Designing a minibinder against a bacterial peroxiredoxin

The target is a bacterial thioredoxin-dependent peroxiredoxin: MSVEIGKPFPRFALPNQDGKTVKLEDFAGKWLVLYVYPKDDTPGCTIQGKSFTASKADFDDANIAVVGVSEDDVTSHKSFCDKFSFTIDLLADTRHELLKAAGVGQSEWKGTLYWDRTTFVIDPSGVLRRTYLKVKPDGHEQALLKDIAELKAQA

The starting design is a 66-residue minibinder: MSRFARRLIEVFREYLKEKPSRESIIEYIEDMAYDLAGYDPEDPEAAREFRRRILEALEEAEEEQQ

In silico complex, binder last:
Amino acid sequence: MSVEIGKPFPRFALPNQDGKTVKLEDFAGKWLVLYVYPKDDTPGCTIQGKSFTASKADFDDANIAVVGVSEDDVTSHKSFCDKFSFTIDLLADTRHELLKAAGVGQSEWKGTLYWDRTTFVIDPSGVLRRTYLKVKPDGHEQALLKDIAELKAQA
Amino acid sequence: MSRFARRLIEVFREYLKEKPSRESIIEYIEDMAYDLAGYDPEDPEAAREFRRRILEALEEAEEEQQ
Repeated sequence: MSVEIGKPFPRFALPNQDGKTVKLEDFAGKWLVLYVYPKDDTPGCTIQGKSFTASKADFDDANIAVVGVSEDDVTSHKSFCDKFSFTIDLLADTRHELLKAAGVGQSEWKGTLYWDRTTFVIDPSGVLRRTYLKVKPDGHEQALLKDIAELKAQA
Repeated sequence: MSRFARRLIEVFREYLKEKPSRESIIEYIEDMAYDLAGYDPEDPEAAREFRRRILEALEEAEEEQQ
């Protein structure tokens, strides 16, 4: 893995579902949850997006931005967000620049490699504080809120 | 049945409203099975309830197409 707890998270500049470039620097002064998911419009990814959308007020109140990323393109992300009324940004990493730089693992399913469901917690200074590997969607958003509250208390 | 399994069934019911092809439905069910792996892998009662809910959703969708 090319990222390390306590070190700066890799820079990125990727379009969201509306074609707007989103950069790591845009989140300076906020905690950032960057969650990697394998593919738009699948059951687990839908639950994950719905859960983060449903909890957005809690994340906003805690000064935590939530942003998803997959290898799907901007058009796919737009359709996915519109279909389920997601209120979070989904970043299109079609060239795998961020996925590779962050060292995201891959798993095989029916002969195809998929990027593992992975979450990075990045502090207001752009430093990686937590990594969650092979994430199961259910309850993940509550665990993040709790864990980040604990990290803030340590500061 | 776990809370996650119940949510998968809810998402599945919404997906079926799109009237997907039979092949797409099979793929979606397989994706749900993959997502569920590791939650209740050795609980046969939970597995039977999940399967029953899948069949109910399919029957409901077929009835709406009549």

The binder's first helix lies along the target's Pro43, Thr46 and Ile47, with Lys50, Ser51, Lys83 and Asp138 nearby. Its second helix runs past the target's Pro43, Gly44, Trp109, Lys110, Arg117 and Lys136. Every structure and binding outcome here comes from computation, not measurement. Each trial replaces binder residues in the incumbent, the best design so far.

What happens to binding if we go with Lys17Arg and Tyr34Gln? It is predicted to improve, and both are carried forward. Position 17, in the first helix, has no lasting target contact either way. In the second helix, Tyr34 rests on the target's Trp109, whereas the slimmer Gln34 reaches Tyr114 as well, which may explain the gain.

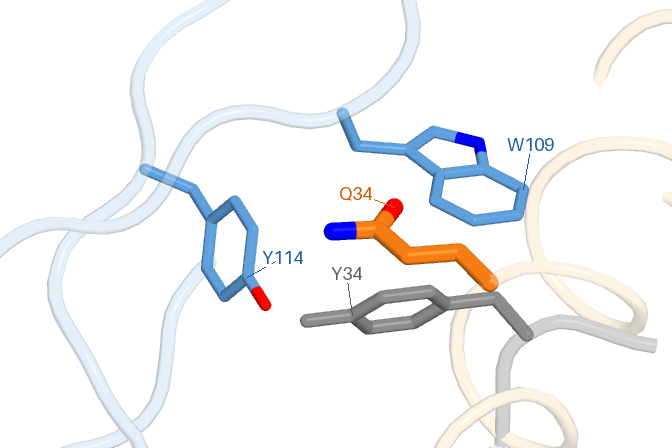
Tyr34Gln beside Trp109 and Tyr114, with the old side chain gray, the new one orange and target residues blue. These views use one predicted model apiece and draw its polar contacts as dashes; the text counts only contacts that most of the models share.

How is the favourability of binding affected by Glu18Asp and Met32Arg? The prediction drops sharply, and the variant finds no reliable binding position. Glu18, in the first helix, forms a salt bridge with the target's Lys83, and Met32, in the second, lies against Pro43. Aspartate may fall short of the lysine, and charged arginine probably suits the proline's nonpolar ring poorly.

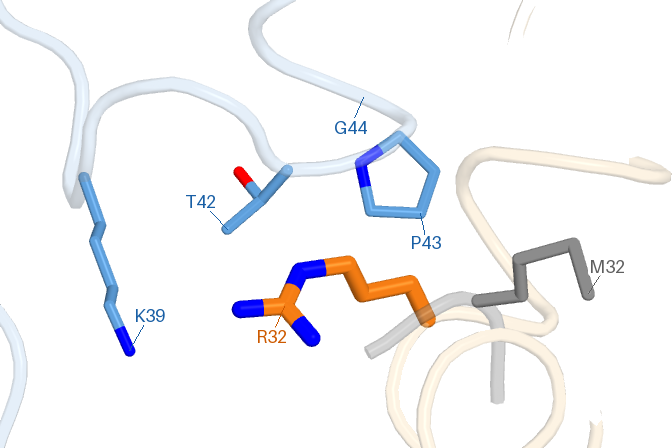
Met32Arg, overlaid on the earlier pose, near the target's Lys39, Thr42, Pro43 and Gly44.

Do Glu30Asp, Ala33Leu, Asp35Asn and Gly38Asp, all in the second helix, damage binding? They don't: predicted binding improves, and all four join the incumbent. Glu30 only grazes the target's Trp109 and Lys110, while Asp30 hydrogen-bonds to the first and forms a salt bridge with the second. Asp38 trades glycine's backbone bond to the target's Lys136 for a hydrogen bond to Tyr114, and Leu33 brushes Trp109. These gains may offset Asn35 giving up aspartate's bonds to the target's Arg117 and Gly44 backbone.

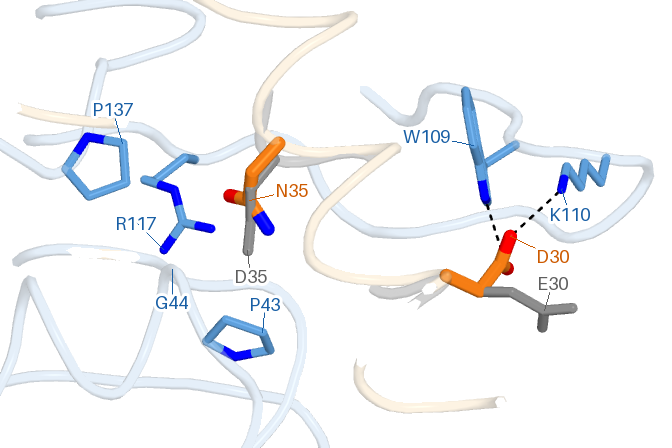
Asp35Asn and Glu30Asp with the target's Gly44, Trp109, Lys110 and Arg117.

Would you expect Asp30Glu and Gln34Gly to destabilise the complex? Yes, the modelled complex is less stable. Glu30 keeps the salt bridge to the target's Lys110 but loses the hydrogen bond to Trp109. Gly34, lacking a side chain, gives up glutamine's packing and hydrogen bond at the target's Tyr114, and the binder's Asp38 lets go of that tyrosine too. Glycine also tends to loosen helices.

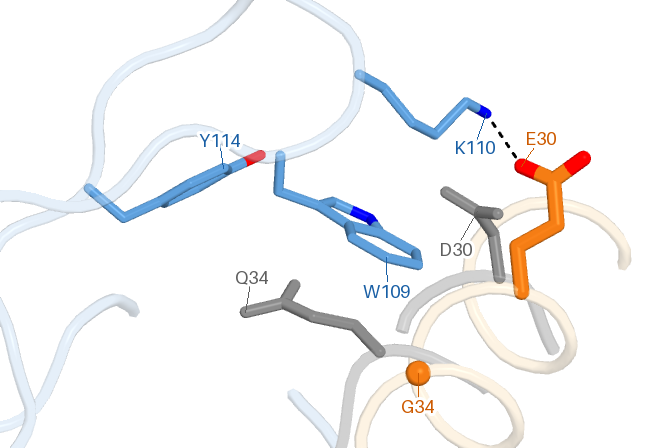
Asp30Glu and Gln34Gly beside the target's Trp109, Lys110 and Tyr114.

Would a variant with Arg7Glu and Leu33Ile be preferred over the incumbent? No, the incumbent is predicted to bind far better. Arg7, in the first helix, leans on the target's Ile47, hydrogen-bonds to Ser51 and pairs with Asp138. Glu7 keeps only the Ile47 contact and puts a negative charge near Asp138, a likely source of repulsion. Ile33 loses leucine's light touch on the target's Trp109.

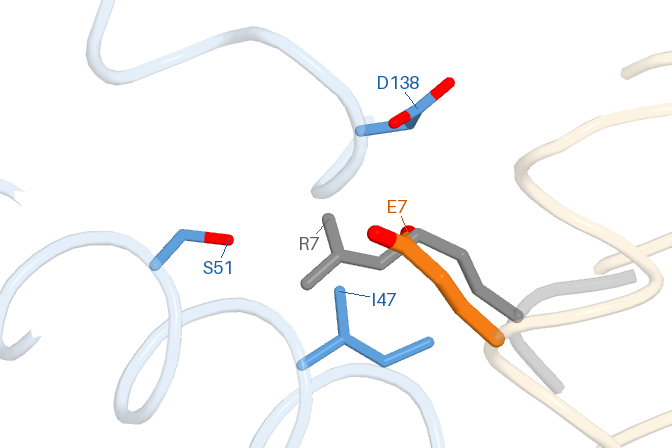
Arg7Glu among the target's Ile47, Ser51 and Asp138.

Do Phe4Tyr, Arg7Phe, Glu18Met and Leu33Thr bring a gain in affinity? No, predicted affinity falls steeply, and no dependable pose emerges. Phe4, in the first helix, nestles against the target's Ile47, Lys136, Pro137 and Asp138, where a hydroxyl may be unwelcome. Uncharged Phe7 and Met18 cannot form the salt bridges to the target's Asp138 and Lys83. Position 33 has little contact to lose.

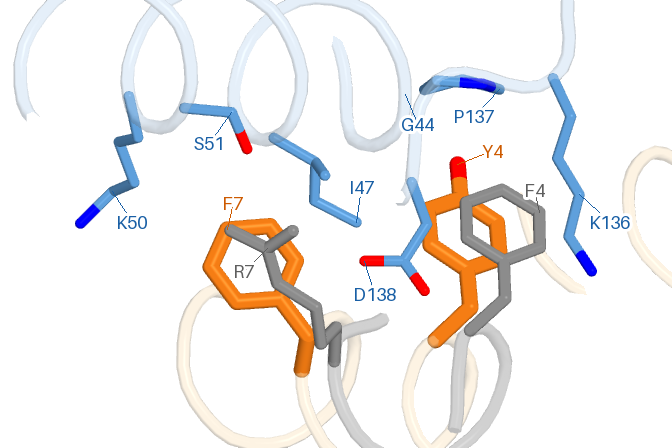
Phe4Tyr and Arg7Phe, overlaid on the earlier pose, near the target's Ile47, Ser51, Pro137 and Asp138.

What happens to binding with Glu14Arg and Asn35Tyr? It is predicted to get much weaker. Glu14, in the first helix, pairs with the target's Lys50, and arginine swaps that bridge for faint contact with Lys83 and Phe84. Tyr35 does more than the loosely touching asparagine, resting on the target's Gly44 and hydrogen-bonding to Arg117, but the binder's Asp38 loses Tyr114. Either charge reversal or added bulk could be responsible.

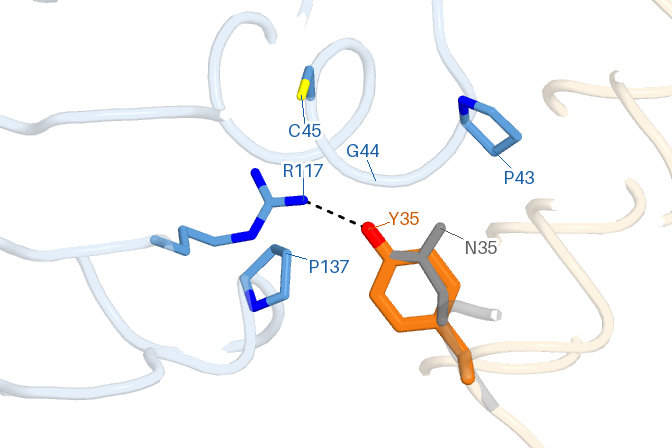
Asn35Tyr near the target's Pro43, Gly44, Arg117 and Pro137.

How does the favourability of binding respond to Arg7Lys, Leu8Ala, Asn35Gln and Tyr39Leu? It goes down a long way in the prediction. Lys7 keeps the bridge to the target's Asp138 but not the bond to Ser51. In the first helix, little Ala8 hardly reaches the target's Pro43 and Ile47, which leucine covers. In the second, Leu39 cannot make tyrosine's hydrogen bonds to the target's Arg117 and Val135 backbone. These losses seem to outweigh Gln35's new bonds to the target's Thr42 and Gly44.

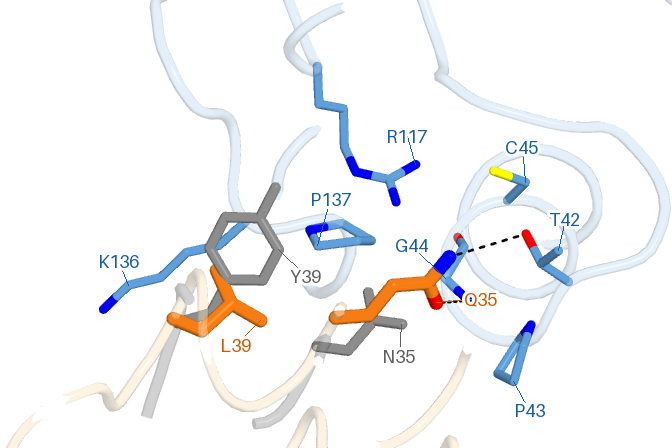
Tyr39Leu and Asn35Gln with the target's Thr42, Gly44, Arg117, Lys136 and Pro137.

Do Lys19Arg and Gln34Tyr damage binding? They do; predicted binding suffers. Position 19 sits in a loop, and neither side chain holds on to the target. The restored Tyr34 lies on the target's Trp109 but misses Tyr114, while the binder's Asp30 and Asp38 lose their hydrogen bonds to those rings. Glutamine again appears to fit better here.

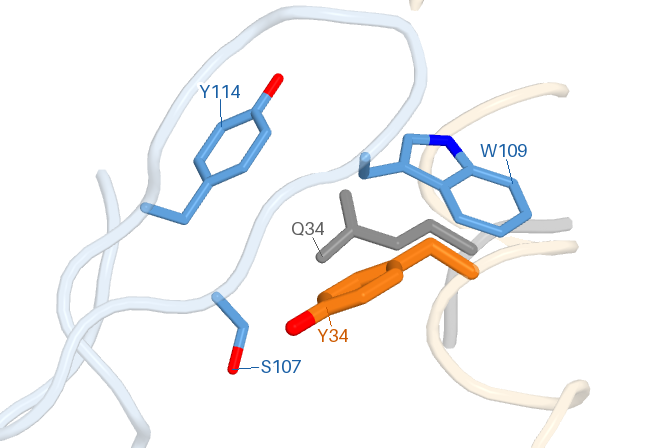
Gln34Tyr beside the target's Ser107, Trp109 and Tyr114.

Would you expect Arg3Glu, Glu18Gln, Asp30Asn and Tyr39Phe to destabilise the complex? Yes, the computed loss of stability is large. Reversing the charge at position 3, in the first helix, breaks a salt bridge to the target's Asp138, and neutral Gln18 and Asn30 give up those to Lys83 and Lys110. Phe39 still lies along the target's Val135, Lys136 and Pro137, but without a hydroxyl it loses tyrosine's hydrogen bonds. Shape alone seems insufficient.

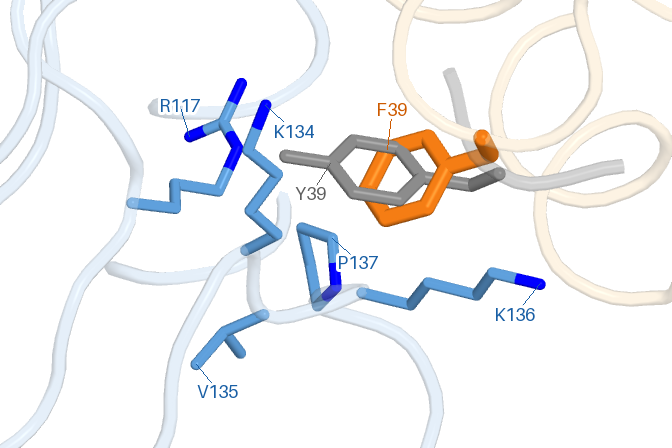
Tyr39Phe near the target's Arg117, Val135, Lys136 and Pro137.

Would a variant with Tyr28Asp and Asn35Lys be preferred for engaging the target? No, its predicted binding is far poorer, with no credible placement on the target. Tyr28, in the second helix, covers the target's Thr42 and Pro43, which a small charged aspartate is unlikely to do. Lys35 would probably bring a positive charge close to the target's Arg117.

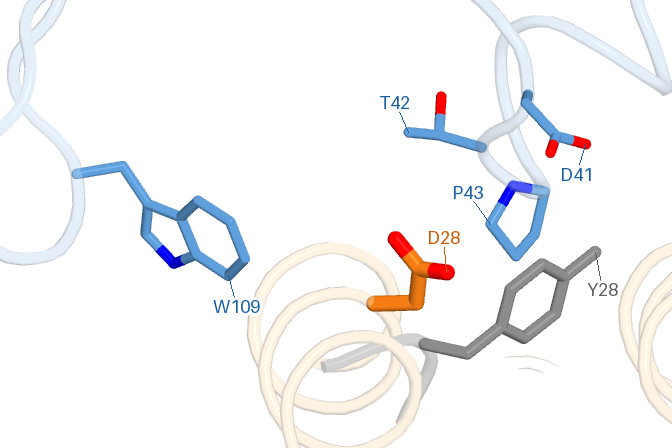
Tyr28Asp, overlaid on the earlier pose, near the target's Asp41, Thr42, Pro43 and Trp109.

Do Glu18Tyr, Asp31Met, Gln34Trp and Tyr39Ile raise affinity? No, predicted affinity is reduced. Tyr18 trades the salt bridge with the target's Lys83 for a hydrogen bond to its backbone. Met31, in the second helix, adds the target's Trp109 to aspartate's contacts with Thr42 and Pro43. However, Trp34 misses the target's Tyr114, and Ile39 retains only Lys136. The extra nonpolar surface apparently cannot repay the lost polar contacts.

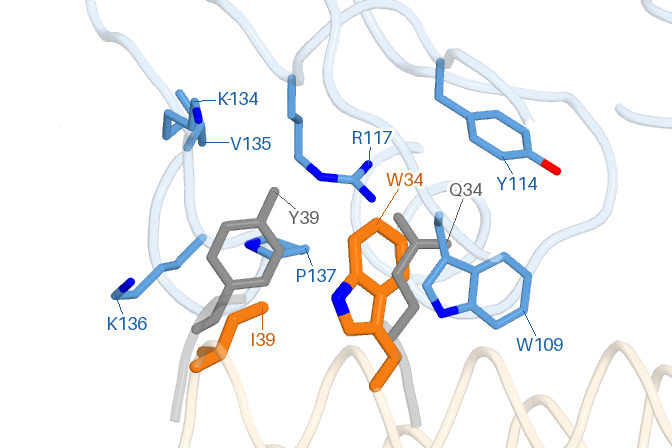
Tyr39Ile and Gln34Trp with the target's Trp109, Tyr114, Arg117 and Lys136.

What happens to binding if we choose Glu42Leu and Ala47Met? It is predicted to improve, and both are carried forward. The binder's position 42 is in a loop and 47 is in its third helix, and neither has lasting target contact before or after. Elsewhere, its Glu14 settles against the target's Phe84, while its Tyr39 loses the bond to Val135. The contacts do not explain the gain.

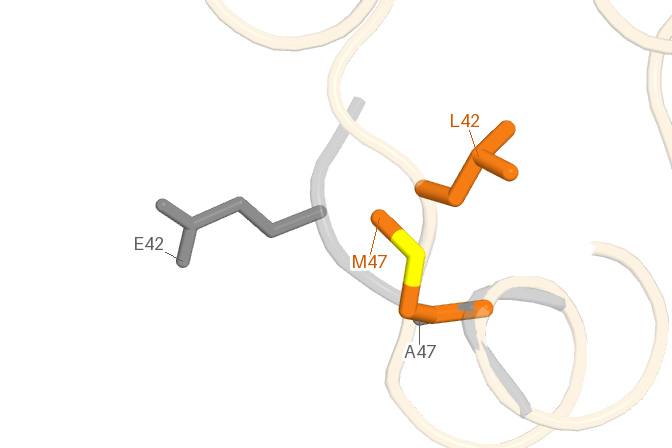
Glu42Leu and Ala47Met, with the old binder overlaid on the new pose and no target residue close enough to draw.

How is the favourability of binding affected by Phe4His and Glu18Tyr? It falls markedly in the prediction. The smaller, more polar His4 keeps the target's Lys136 and Asp138 but loses Ile47 and Pro137, the nonpolar partners of phenylalanine. Tyr18 removes a negative charge near the target's Asp41, but again forfeits the Lys83 salt bridge.

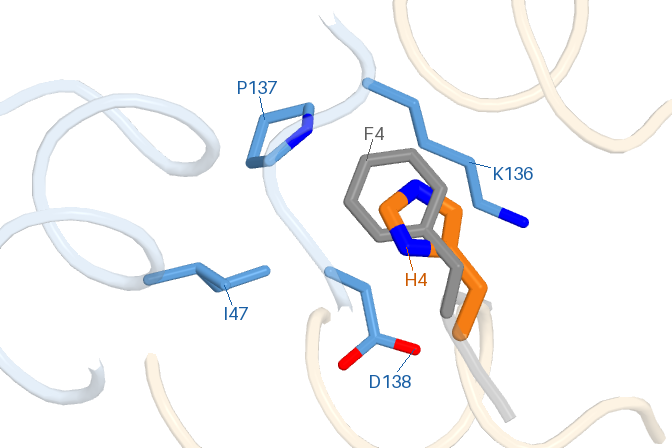
Phe4His among the target's Ile47, Lys136, Pro137 and Asp138.

Do Phe4Tyr and Gln34Leu damage binding? They do, and the predicted damage is severe. Tyr4 touches the same target residues as phenylalanine, so its contacts reveal no fault. Leu34 keeps the target's Trp109 but loses Tyr114, and the binder's Asp30 and Tyr39 lose their hydrogen bonds to Trp109 and Arg117. The cost may lie in the second helix, in accommodating the new hydroxyl, or both.

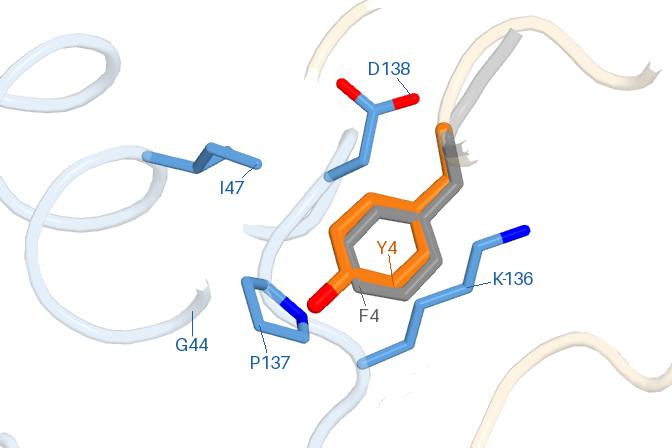
Phe4Tyr near the target's Gly44, Ile47, Lys136, Pro137 and Asp138.

Would you expect Phe4His, Arg7Leu, Leu8Gln and Asp30Asn to destabilise the complex? Yes, it is predicted to be far less stable, and no trustworthy pose remains. His4 and Gln8 put polar groups where nonpolar side chains cover the target's Ile47 and neighbouring prolines. Leu7 and Asn30 lack the charges that pair with the target's Asp138 and Lys110. Any of these could contribute.

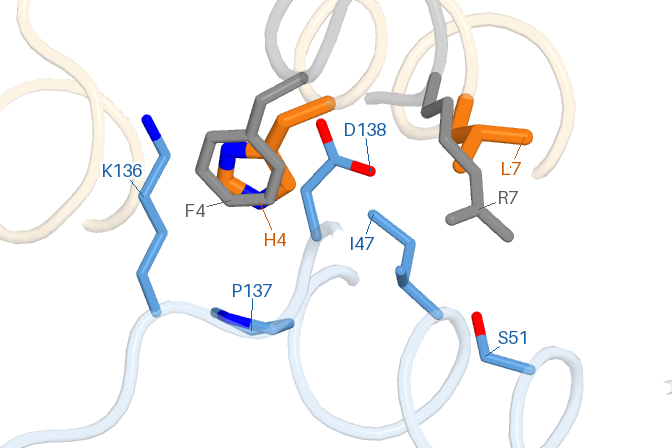
Phe4His and Arg7Leu, overlaid on the earlier pose, near the target's Ile47, Ser51, Pro137 and Asp138.

The best design carries Lys17Arg, Glu30Asp, Ala33Leu, Tyr34Gln, Asp35Asn, Gly38Asp, Glu42Leu and Ala47Met. It is predicted to bind far better than the starting design, with a confidently modelled interface.

Its sequence is: MSRFARRLIEVFREYLREKPSRESIIEYIDDMLQNLADYDPLDPEAMREFRRRILEALEEAEEEQQ

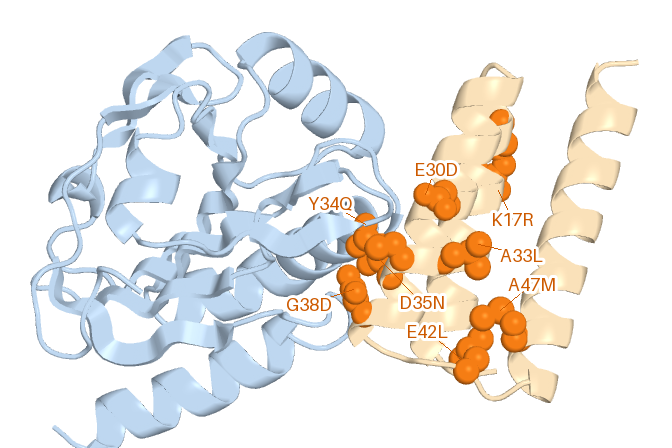
The whole final complex, with the target pale blue, the binder pale orange and side chains that differ from the start as orange spheres.

What does this target want? Every trial combines replacements, so individual preferences are inferences. The predictions favour nonpolar cover for the target's Pro43, Ile47 and Pro137, supplied by the binder's Phe4, Leu8, Val11, Tyr28 and Met32. Around that core they favour complementary charges: arginines at binder positions 3 and 7 for the target's Asp138, glutamates at 14 and 18 for Lys50 and Lys83, and aspartate at 30 for Lys110 and a hydrogen bond to Trp109.

Along the second helix, they favour Gln34 spanning the target's Trp109 and Tyr114, Asp38 hydrogen-bonding to Tyr114, and Tyr39 lying along Lys134 to Pro137 while bonding to Arg117. They disfavour reversing or neutralising the paired charges, shrinking the core or making it more polar, enlarging Asn35, removing the Tyr39 hydroxyl, and giving position 34 a residue that loses touch with the target's Tyr114.